# Shaping an antibody Fv against a DUF1330 domain-containing protein

The binder, an antibody Fv, covers a largely helical surface of a DUF1330 domain-containing protein, where tyrosines lie among arginines and aspartates. All structures and binding effects described here are computed, and only experiments could confirm them.

Target sequence: MSAYLIADVSVTKPAQYEDYKRLSTLAMRAYDAKVLVRGGESRHLEGREPGRTVIMEFPSVDKAQAFYDSYQYRRARNAREGAAIMNMFIVQGM

Starting design: VH: QVQLVQSGAEVKKPGASVKVSCKASGYTFTKSEIHWVRQAPGQGLEWMGYIFPGNGRTNYHQNFKDRVTMTRDTSISTAYMELSRLRSDDTAVYYCARLIYPSSLSINFDPWGQGTTVTVSS VL: DIVMSQSPSSLSASVGDRVTITCKSSQSILDSEIGKSALAWYQQKPGKSPKLLIYWASNLQSGVPDRFSGSGSGTDFTLTISSLQPEDFATYYCQQFWVDLTFGQGTKLEIK

Backbone model:
């Protein structure tokens, strides 16, 4: 059963956020993250308007948590401090 | 100066629970993870998990996942670790430690709390 | 799931001796982007909390005497104390921070 790491992002400092994009790409490669959505076009239907959406697939919630807590992703998270409003969570798939 | 000050020693019976506190000062409590590490007598360091005080995010080591709860109170800059269903092999010194970035690319623990001795005996 | 193995488990030495302690990780912890390995060394004296000595395998933490040094890369790391002082008798732990945060089992350094 797969798990998903999902982010809804509003970028507030685009130049600084580019550093995050480079570092997060390295982390995704290091963890063989299966990136399903990375800033694809969205269509708003109901509720609050979505920002930039990222969806990554992992073999389990524990593996998704390991990615989030990894050194590689921690340095990416540090680089985006103050540059984005981020709502990020992990959900168990079916 | 940055300090982590822990609650005092505890003596507990098997089956009880213990809640250790860790009061932070000298930095922005909500911006750094607090990790918990224990050390049984004569043994090495065993990582238990962390809490991020900013939003309460936790991650627990598999060996403790069903018995440990880590919480915080941001109004008094204090983190807590509660371990339930205690057994004699939970006798240890329990440390809290702040995760830091001594450079933008490194992570380490500094400072550590002074340790809290928990003794579980029948 | 990175296992950190230290060697030796204990050793005895005299004040003034040069001492080396080794640490081996079960997989590489090298960050090839910056050429540095995600390894730290801690010192712990009896009844005291651990104290950070070295990060990035070779970077000396502020306030740590320069008789302490770290070396190695990838999987094999060494902590060296060039001339032991009485206050250096302690247990030493390596710790990786590449995947998660795991410690070696420790090396106890005792007075001969």
């Amino acid at each position: 059963m797969s798990a998903y790491l999902i982010a809804d992002v509003s970028v507030t400092k685009p130049a600084q956020y580019e550093d995050y994009k480079r570092l997060s790409t390295l982390a995704m490669r290091a963890y063989d993250a299966k990136v399903l959505v990375r800033g694809g076009e969205s269509r708003h239907l109901e509720g609050r308007e979505p920002g930039r959406t990222v969806i990554m697939e992992f073999p389990s919630v524990d593996k998704a948590q390991a990615f989030y807590d990894s050194y590689q992703y921690r340095r990416a998270r540090n680089a985006r401090e103050g540059a984005a409003i981020m709502n990020m969570f992990i959900v168990q798939g079916m | 100066q940055v300090q982590l000050v822990q609650s005092g020693a505890e003596v507990k019976k098997p089956g009880a629970s213990v809640k250790v506190s860790c009061k932070a000062s000298g930095y922005t409590f909500t911006k750094s993870e607090i990790h918990w590490v224990r050390q049984a007598p004569g043994q090495g360091l065993e990582w238990m998990g962390y809490i991020f005080p900013g939003n309460g995010r936790t991650n627990y080591h598999q060996n403790f996942k069903d018995r440990v709860t880590m919480t915080r109170d941001t109004s008094i800059s204090t983190a807590y670790m509660e371990l339930s269903r205690l057994r004699s092999d939970d006798t240890a010194v329990y440390y809290c430690a702040r995760l830091i970035y001594p450079s933008s690319l490194s992570i380490n623990f500094d400072p550590w709390g002074q340790g809290t001795t928990v003794t579980v005996s029948s | 799931d990175i296992v950190m193995s230290q060697s030796p488990s204990s050793l005895s030495a005299s004040v003034g001796d040069r001492v080396t302690i080794t640490c081996k990780s079960s997989q590489s912890i090298l960050d090839s982007e910056i050429g540095k390995s995600a390894l730290a060394w801690y010192q712990q004296k009896p009844g005291k909390s651990p104290k950070l000595l070295i990060y990035w395998a070779s970077n000396l933490q502020s306030g740590v005497p320069d008789r302490f040094s770290g070396s190695g890369s990838g999987t094999d790391f060494t902590l060296t104390i060039s001339s032991l002082q009485p206050e250096d008798f302690a247990t030493y732990y390596c710790q990786q921070f590449w995947v998660d945060l795991t410690f070696g089992q420790g090396t106890k350094l005792e007075i001969k």

Residues are numbered sequentially along each chain. At the start, light-chain D31, W56, F97 and W98 gather around target Y71. The heavy chain meets target D62, Q65, Y68, D69, R74 and R77. Each design is compared with the baseline, the best design up to that point.

## Light-chain D100G

According to the prediction, light-chain D100G makes the binder better at holding the target. Neither residue makes a lasting contact from this CDR-L3 position, so the gain appears indirect. Heavy-chain T58 picks up a backbone hydrogen bond to target Q65, and heavy-chain L105 settles against target R75. Shedding an unpaired charge may let the Fv seat more comfortably. This design becomes the baseline.

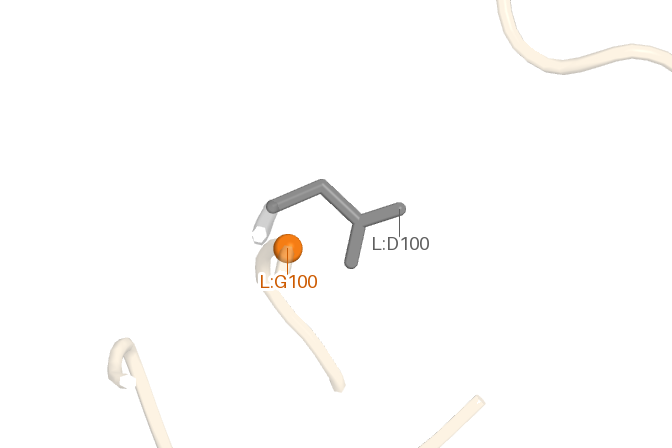
Light-chain D100G, with the old side chain in gray and the new in orange; target residues, blue in close-ups, are too distant to appear. These views use one predicted model apiece and draw its polar contacts as dashes; the text follows the consensus of the predictions, so the two can differ.

## Heavy-chain L99Q/L105E and light-chain W98Y

In the variant with heavy-chain L99Q/L105E and light-chain W98Y, the predicted interaction is greatly weakened. In CDR-H3, position 99 loses a glancing contact with target R74, and position 105 leaves target Y71 and R75. In CDR-L3, the tyrosine makes a backbone hydrogen bond to target Q72 but lacks the tryptophan's packing against Y71 and Q72. Lost nonpolar contact is a plausible cause, though no single swap can be blamed. The baseline stays.

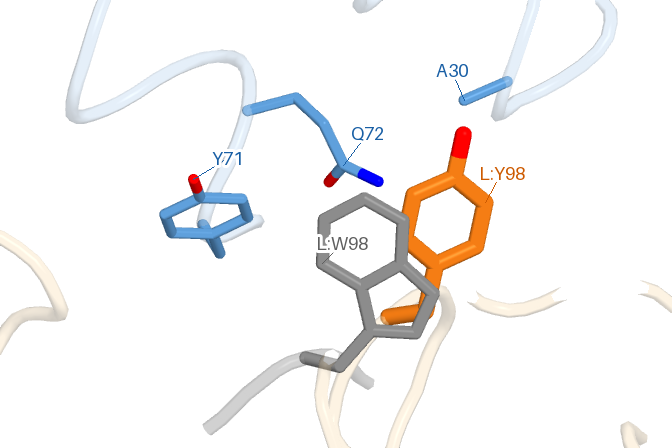
Light-chain W98Y beside target A30, Y71 and Q72.

## Light-chain D31F

Light-chain D31F leaves the modelled hold on the target far looser than the baseline's. This CDR-L1 aspartate rests against target Y71, hydrogen-bonds to it and forms a salt bridge with target R75. Phenylalanine can supply neither polar interaction and needs more room. That probably explains the loss, but the variant cannot be placed reliably on the target. The aspartate is kept.

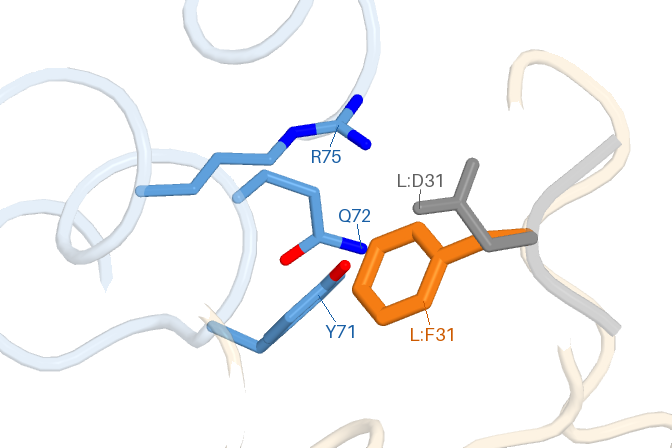
Light-chain D31F laid onto the baseline pose, with target Y71, Q72 and R75.

## Heavy-chain L99Q/L105P and light-chain N59T

When heavy-chain L99Q/L105P and light-chain N59T are introduced, the complex is predicted to be about as tight as before. The CDR-H3 proline gives up a backbone hydrogen bond to target Y71 but lies against Y71, R74 and R75, which may be an even trade. Heavy-chain Q99 grazes target R74 just as leucine does, and light-chain position 59 in CDR-L2 remains out of contact. None of the swaps is carried forward.

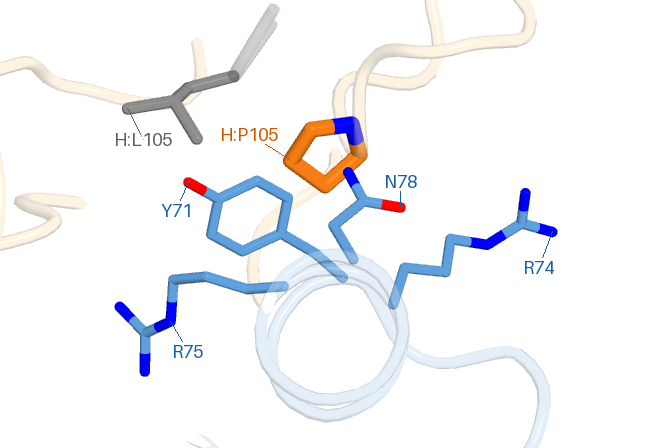
Heavy-chain L105P near target Y71, R74, R75 and N78, with the old binder laid onto the new pose.

## Heavy-chain N59T

Scoring heavy-chain N59T suggests poorer predicted binding. Threonine keeps the hydrogen bond from this CDR-H2 position to target D69 but loses the contact with target Q65, perhaps because its branched side chain has less reach. Neighbouring heavy-chain T58 also loses its backbone hydrogen bond to Q65. New contacts elsewhere, including a salt bridge from heavy-chain R57 to target D69, apparently do not compensate. The baseline is unchanged.

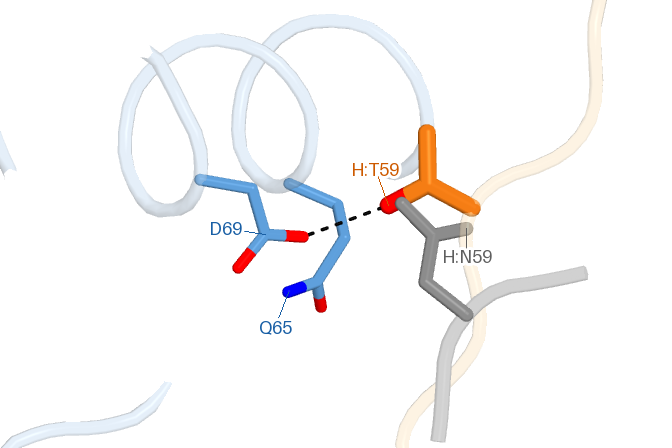
Heavy-chain N59T with target Q65 and D69.

## Light-chain W98F

Per the model, light-chain W98F probably enhances recognition of the target. Tryptophan lies against target Y71 and Q72, whereas phenylalanine touches A30 and Y71 and makes a backbone hydrogen bond to Q72. The pose shifts as well: heavy-chain R57 gains a salt bridge with target D69, while heavy-chain N59 lets go of target Q65 and D69. A compact, nonpolar ring may fit better between target A30 and Y71. The swap joins the baseline.

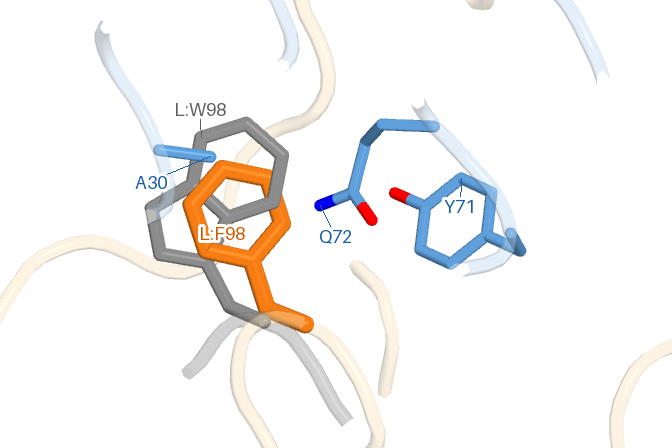
Light-chain W98F with target A30, Y71 and Q72, the old binder laid onto the new pose.

## Heavy-chain Y101D

According to the prediction, heavy-chain Y101D makes the binder about as good at holding the target as before. The CDR-H3 tyrosine leans on target R74, while aspartate finds no stable partner despite its complementary charge. The tyrosine's contact therefore seems to be worth little in this setting. The swap is not adopted.

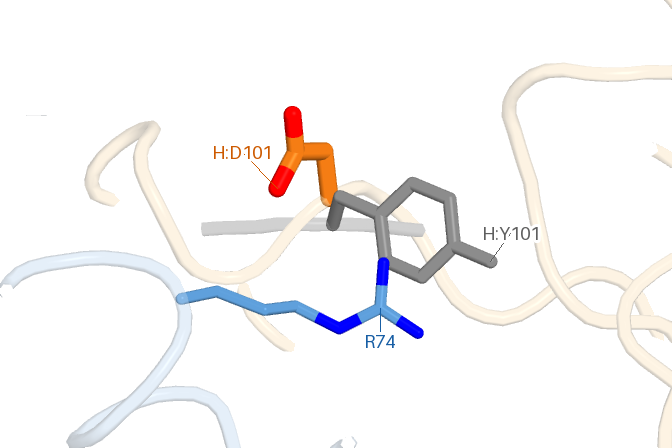
Heavy-chain Y101D near target R74.

## Heavy-chain E33F/L99D/Y101W

In the heavy-chain E33F/L99D/Y101W variant, the computed interaction is strengthened. In CDR-H1, E33 pairs with target R74 but sits near the like charge of target D69; phenylalanine rests against both. In CDR-H3, D99 takes over the salt bridge to R74 from a position where leucine has no lasting contact. W101 spreads across target Y71, R74 and R75, where tyrosine reaches only R74.

A reasonable reading is that target R74 keeps an acidic partner and gains nonpolar cover while a repulsion disappears. This design does not separate the contributions, and all three swaps enter the baseline.

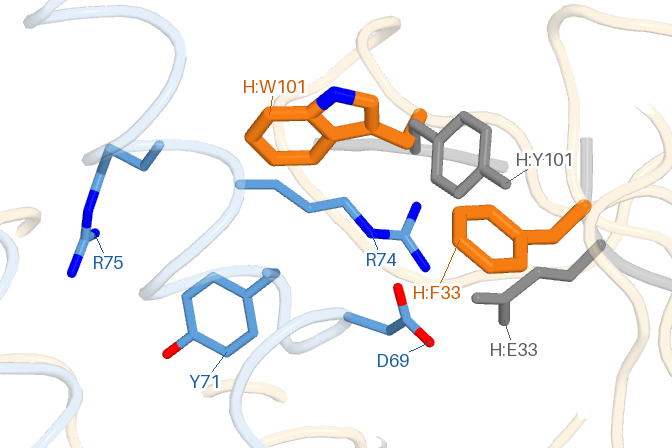
Heavy-chain Y101W and E33F with target D69, Y71, R74 and R75.

## Heavy-chain N59D/L105Q/I107L

Heavy-chain N59D/L105Q/I107L leaves the predicted hold far looser than the baseline's. Before the swaps, N59 hydrogen-bonds to the backbone of target D62, L105 brushes target Y71, and I107 fits against target Y71 and R74. No trustworthy arrangement emerges for the variant. An acid near target D62 or altered branching at heavy-chain position 107 could be at fault, but the cause is unresolved. The baseline stands.

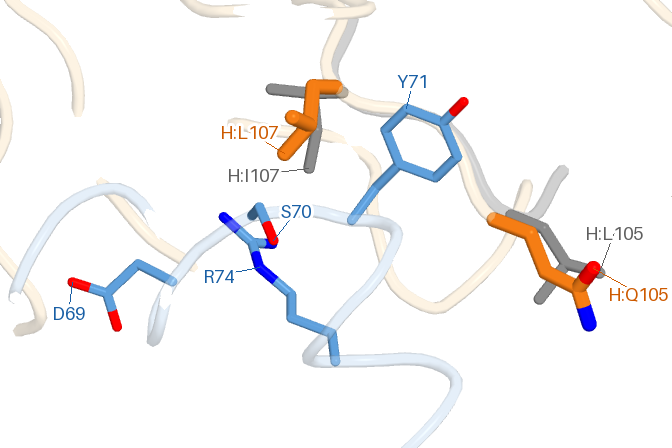
Heavy-chain I107L and L105Q laid onto the baseline pose, with target D69, S70, Y71 and R74.

## Heavy-chain L105E

When heavy-chain L105E is introduced, the modelled complex is essentially no different in strength. Leucine only skims target Y71 in this baseline, and glutamate makes no steady contact, so there seems little to lose. The same swap is part of the earlier unfavourable design with light-chain W98Y, but leucine is more engaged in that baseline, so this result does not clear it there. Leucine stays.

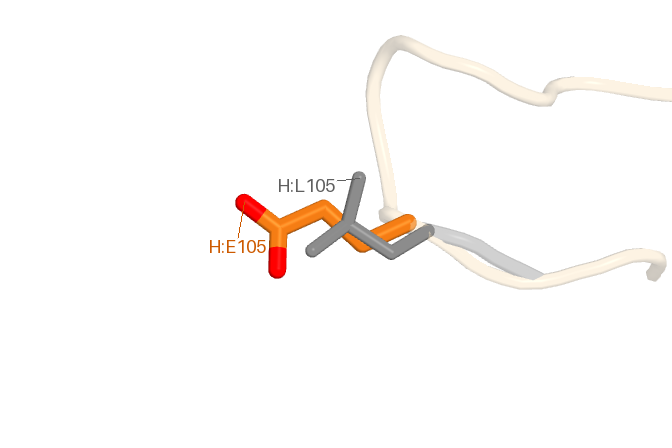
Heavy-chain L105E, with no target residue close enough to be drawn.

## Light-chain V99K

Scoring light-chain V99K suggests roughly unchanged predicted binding. The CDR-L3 valine touches target A30 and Y31. Lysine keeps Y31 and adds a salt bridge to target D32 but loses A30, and light-chain F98 slips off target Y71. The new charge pair may simply offset the lost packing. The baseline keeps valine.

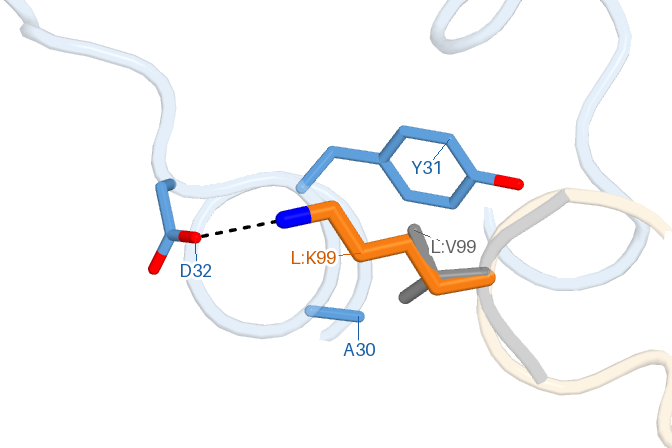
Light-chain V99K with target A30, Y31 and D32.

## Heavy-chain R57Y/I107T and light-chain I34F

Per the model, heavy-chain R57Y/I107T with light-chain I34F probably impairs recognition severely. In the baseline, R57 in CDR-H2 lies along target Y68 and pairs with target D69, although it is near the like charge of target R77. Heavy-chain I107 covers target Y71 and R74, while light-chain I34 hardly reaches target R75. Tyrosine cannot keep the salt bridge, and threonine offers less nonpolar surface, but without a dependable pose these remain possible causes only. The swaps are dropped.

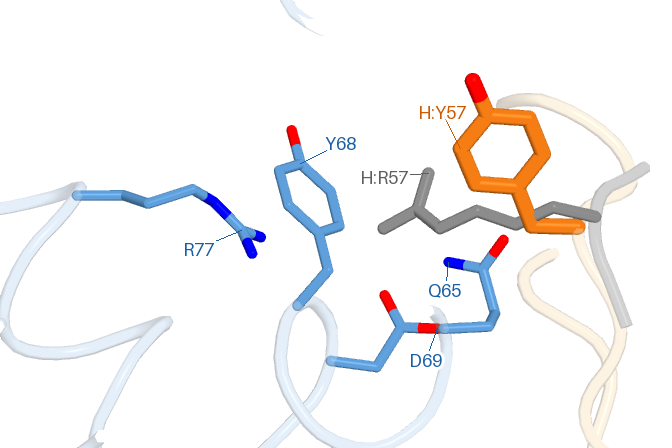
Heavy-chain R57Y laid onto the baseline pose, with target Q65, Y68, D69 and R77.

## Light-chain F98L

According to the prediction, light-chain F98L makes the binder much worse at holding the target. The backbone hydrogen bond to target Q72 survives, but the packing against target A30 and Y71 goes. Light-chain A38 also loses target Y71, and heavy-chain I107 loses target R74. Hydrophobicity alone seems insufficient here, and the flat face of a ring may help seat the surrounding loops. Phenylalanine is retained.

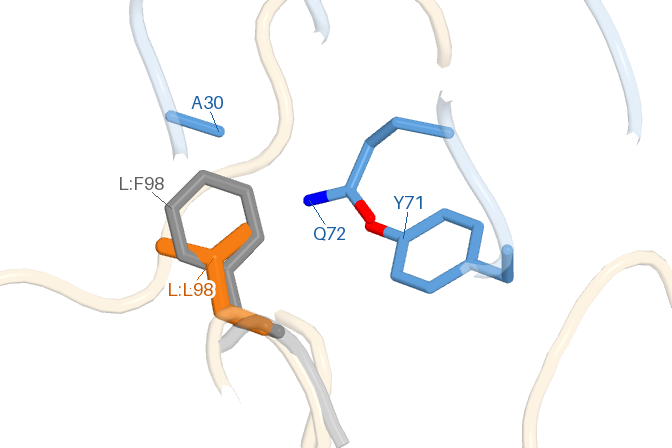
Light-chain F98L with target A30, Y71 and Q72.

## Heavy-chain W101D

In the heavy-chain W101D variant, the predicted interaction is sharply weakened. Aspartate replaces none of the tryptophan's contacts with target Y71, R74 and R75. The pose shifts, and both chains lose further packing. Since aspartate is tolerated in place of tyrosine in the earlier baseline, the contrast suggests that the broad indole does work in this interface that tyrosine does not do in that one. Tryptophan remains.

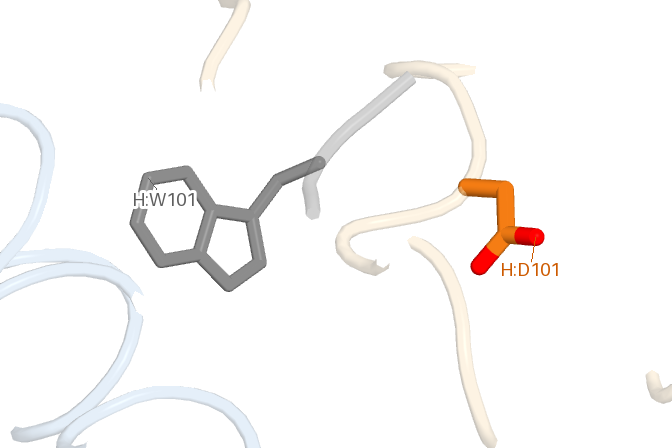
Heavy-chain W101D, with the old binder laid onto the new pose and no target residue near enough to be drawn.

## Heavy-chain F33E/D99N/W101L

Heavy-chain F33E/D99N/W101L leaves the computed hold looser than the baseline's. E33 restores its salt bridge to target R74, neutral N99 only grazes that arginine, and L101 makes no lasting contact. Heavy-chain I107 also comes away from target Y71 and R74. Because R74 still has an acidic partner, the loss may lie in the packing around it, though the swaps are not separated. The baseline holds.

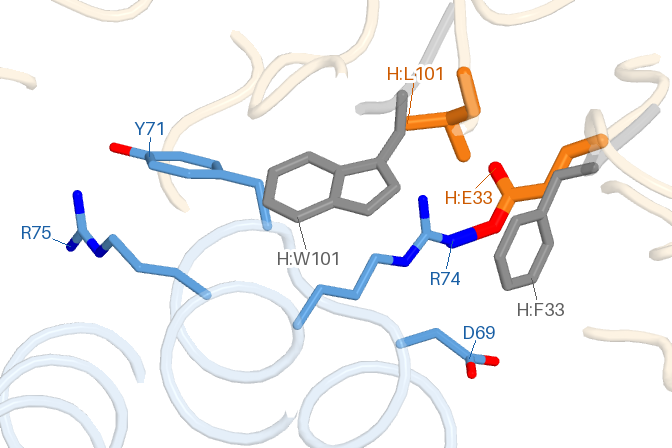
Heavy-chain W101L and F33E with target D69, Y71, R74 and R75.

## Light-chain V99N

When light-chain V99N is introduced, the complex is expected to be about equally tight. Asparagine stays against target Y31 and exchanges valine's packing on target A30 for a hydrogen bond to its backbone. Light-chain F98 loses contact with target Y71, so a polar gain may again balance a nonpolar loss. The swap is not carried forward.

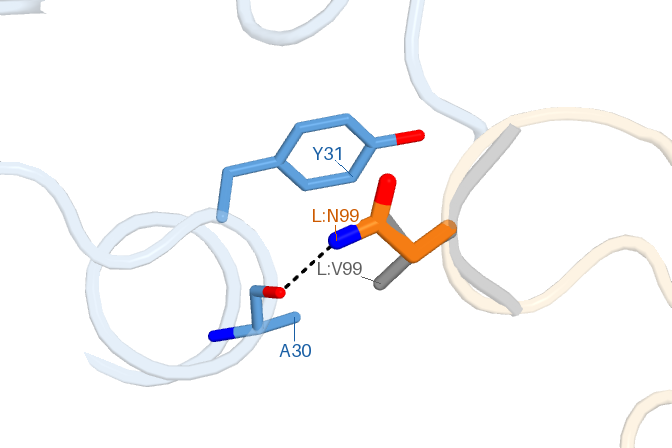
Light-chain V99N with target A30 and Y31.

## Light-chain G100M

Scoring light-chain G100M suggests little change in predicted binding. Both residues make a backbone hydrogen bond to target Y31, and methionine also reaches target A66 without a clear benefit. There is evidently room for a side chain, so the gain from light-chain D100G more likely reflects removal of the aspartate than a need for glycine. The baseline stays.

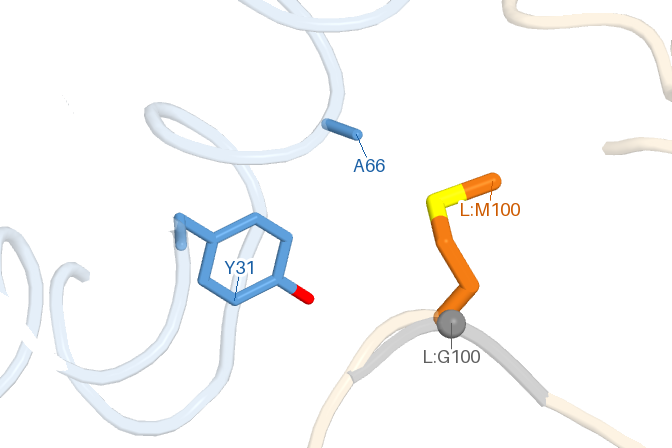
Light-chain G100M with target Y31 and A66.

## Heavy-chain E33F/L99D/Y101W with light-chain W98F/D100G

The best design overall carries these five swaps. It is predicted to bind far better than the starting design, and its interface is modelled with confidence.

Final design: VH: QVQLVQSGAEVKKPGASVKVSCKASGYTFTKSFIHWVRQAPGQGLEWMGYIFPGNGRTNYHQNFKDRVTMTRDTSISTAYMELSRLRSDDTAVYYCARDIWPSSLSINFDPWGQGTTVTVSS VL: DIVMSQSPSSLSASVGDRVTITCKSSQSILDSEIGKSALAWYQQKPGKSPKLLIYWASNLQSGVPDRFSGSGSGTDFTLTISSLQPEDFATYYCQQFFVGLTFGQGTKLEIK

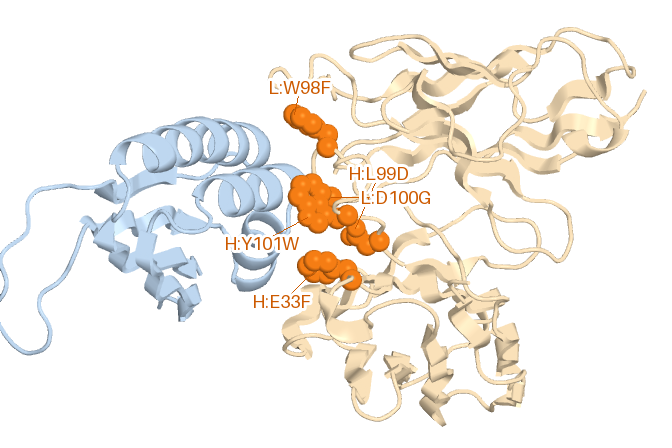
The whole final complex, with the target in pale blue, the binder in pale orange and the side chains that differ from the start as orange spheres.

## What this target wants from a binder

The predictions favor close packing around target Y71, R74 and R75. The clearest single-swap evidence is for tryptophan at heavy-chain 101, phenylalanine at light-chain 98 and aspartate at light-chain 31. Heavy-chain F33 and D99, supported only as a set with W101, give target R74 a ring and an acid while avoiding a like charge beside target D69. Asparagine is favored over threonine at heavy-chain 59. Heavy-chain R57 and I107 look worth preserving, although they are changed only in combinations.

Heavy-chain 105 and light-chain 99 and 100 tolerate the single swaps tried in the final setting, but new contacts at those light-chain positions bring no predicted gain. The predictions argue against an acid at light-chain 100, a bulky nonpolar ring at light-chain 31, and giving up the aromatic side chains at light-chain 98 and heavy-chain 101.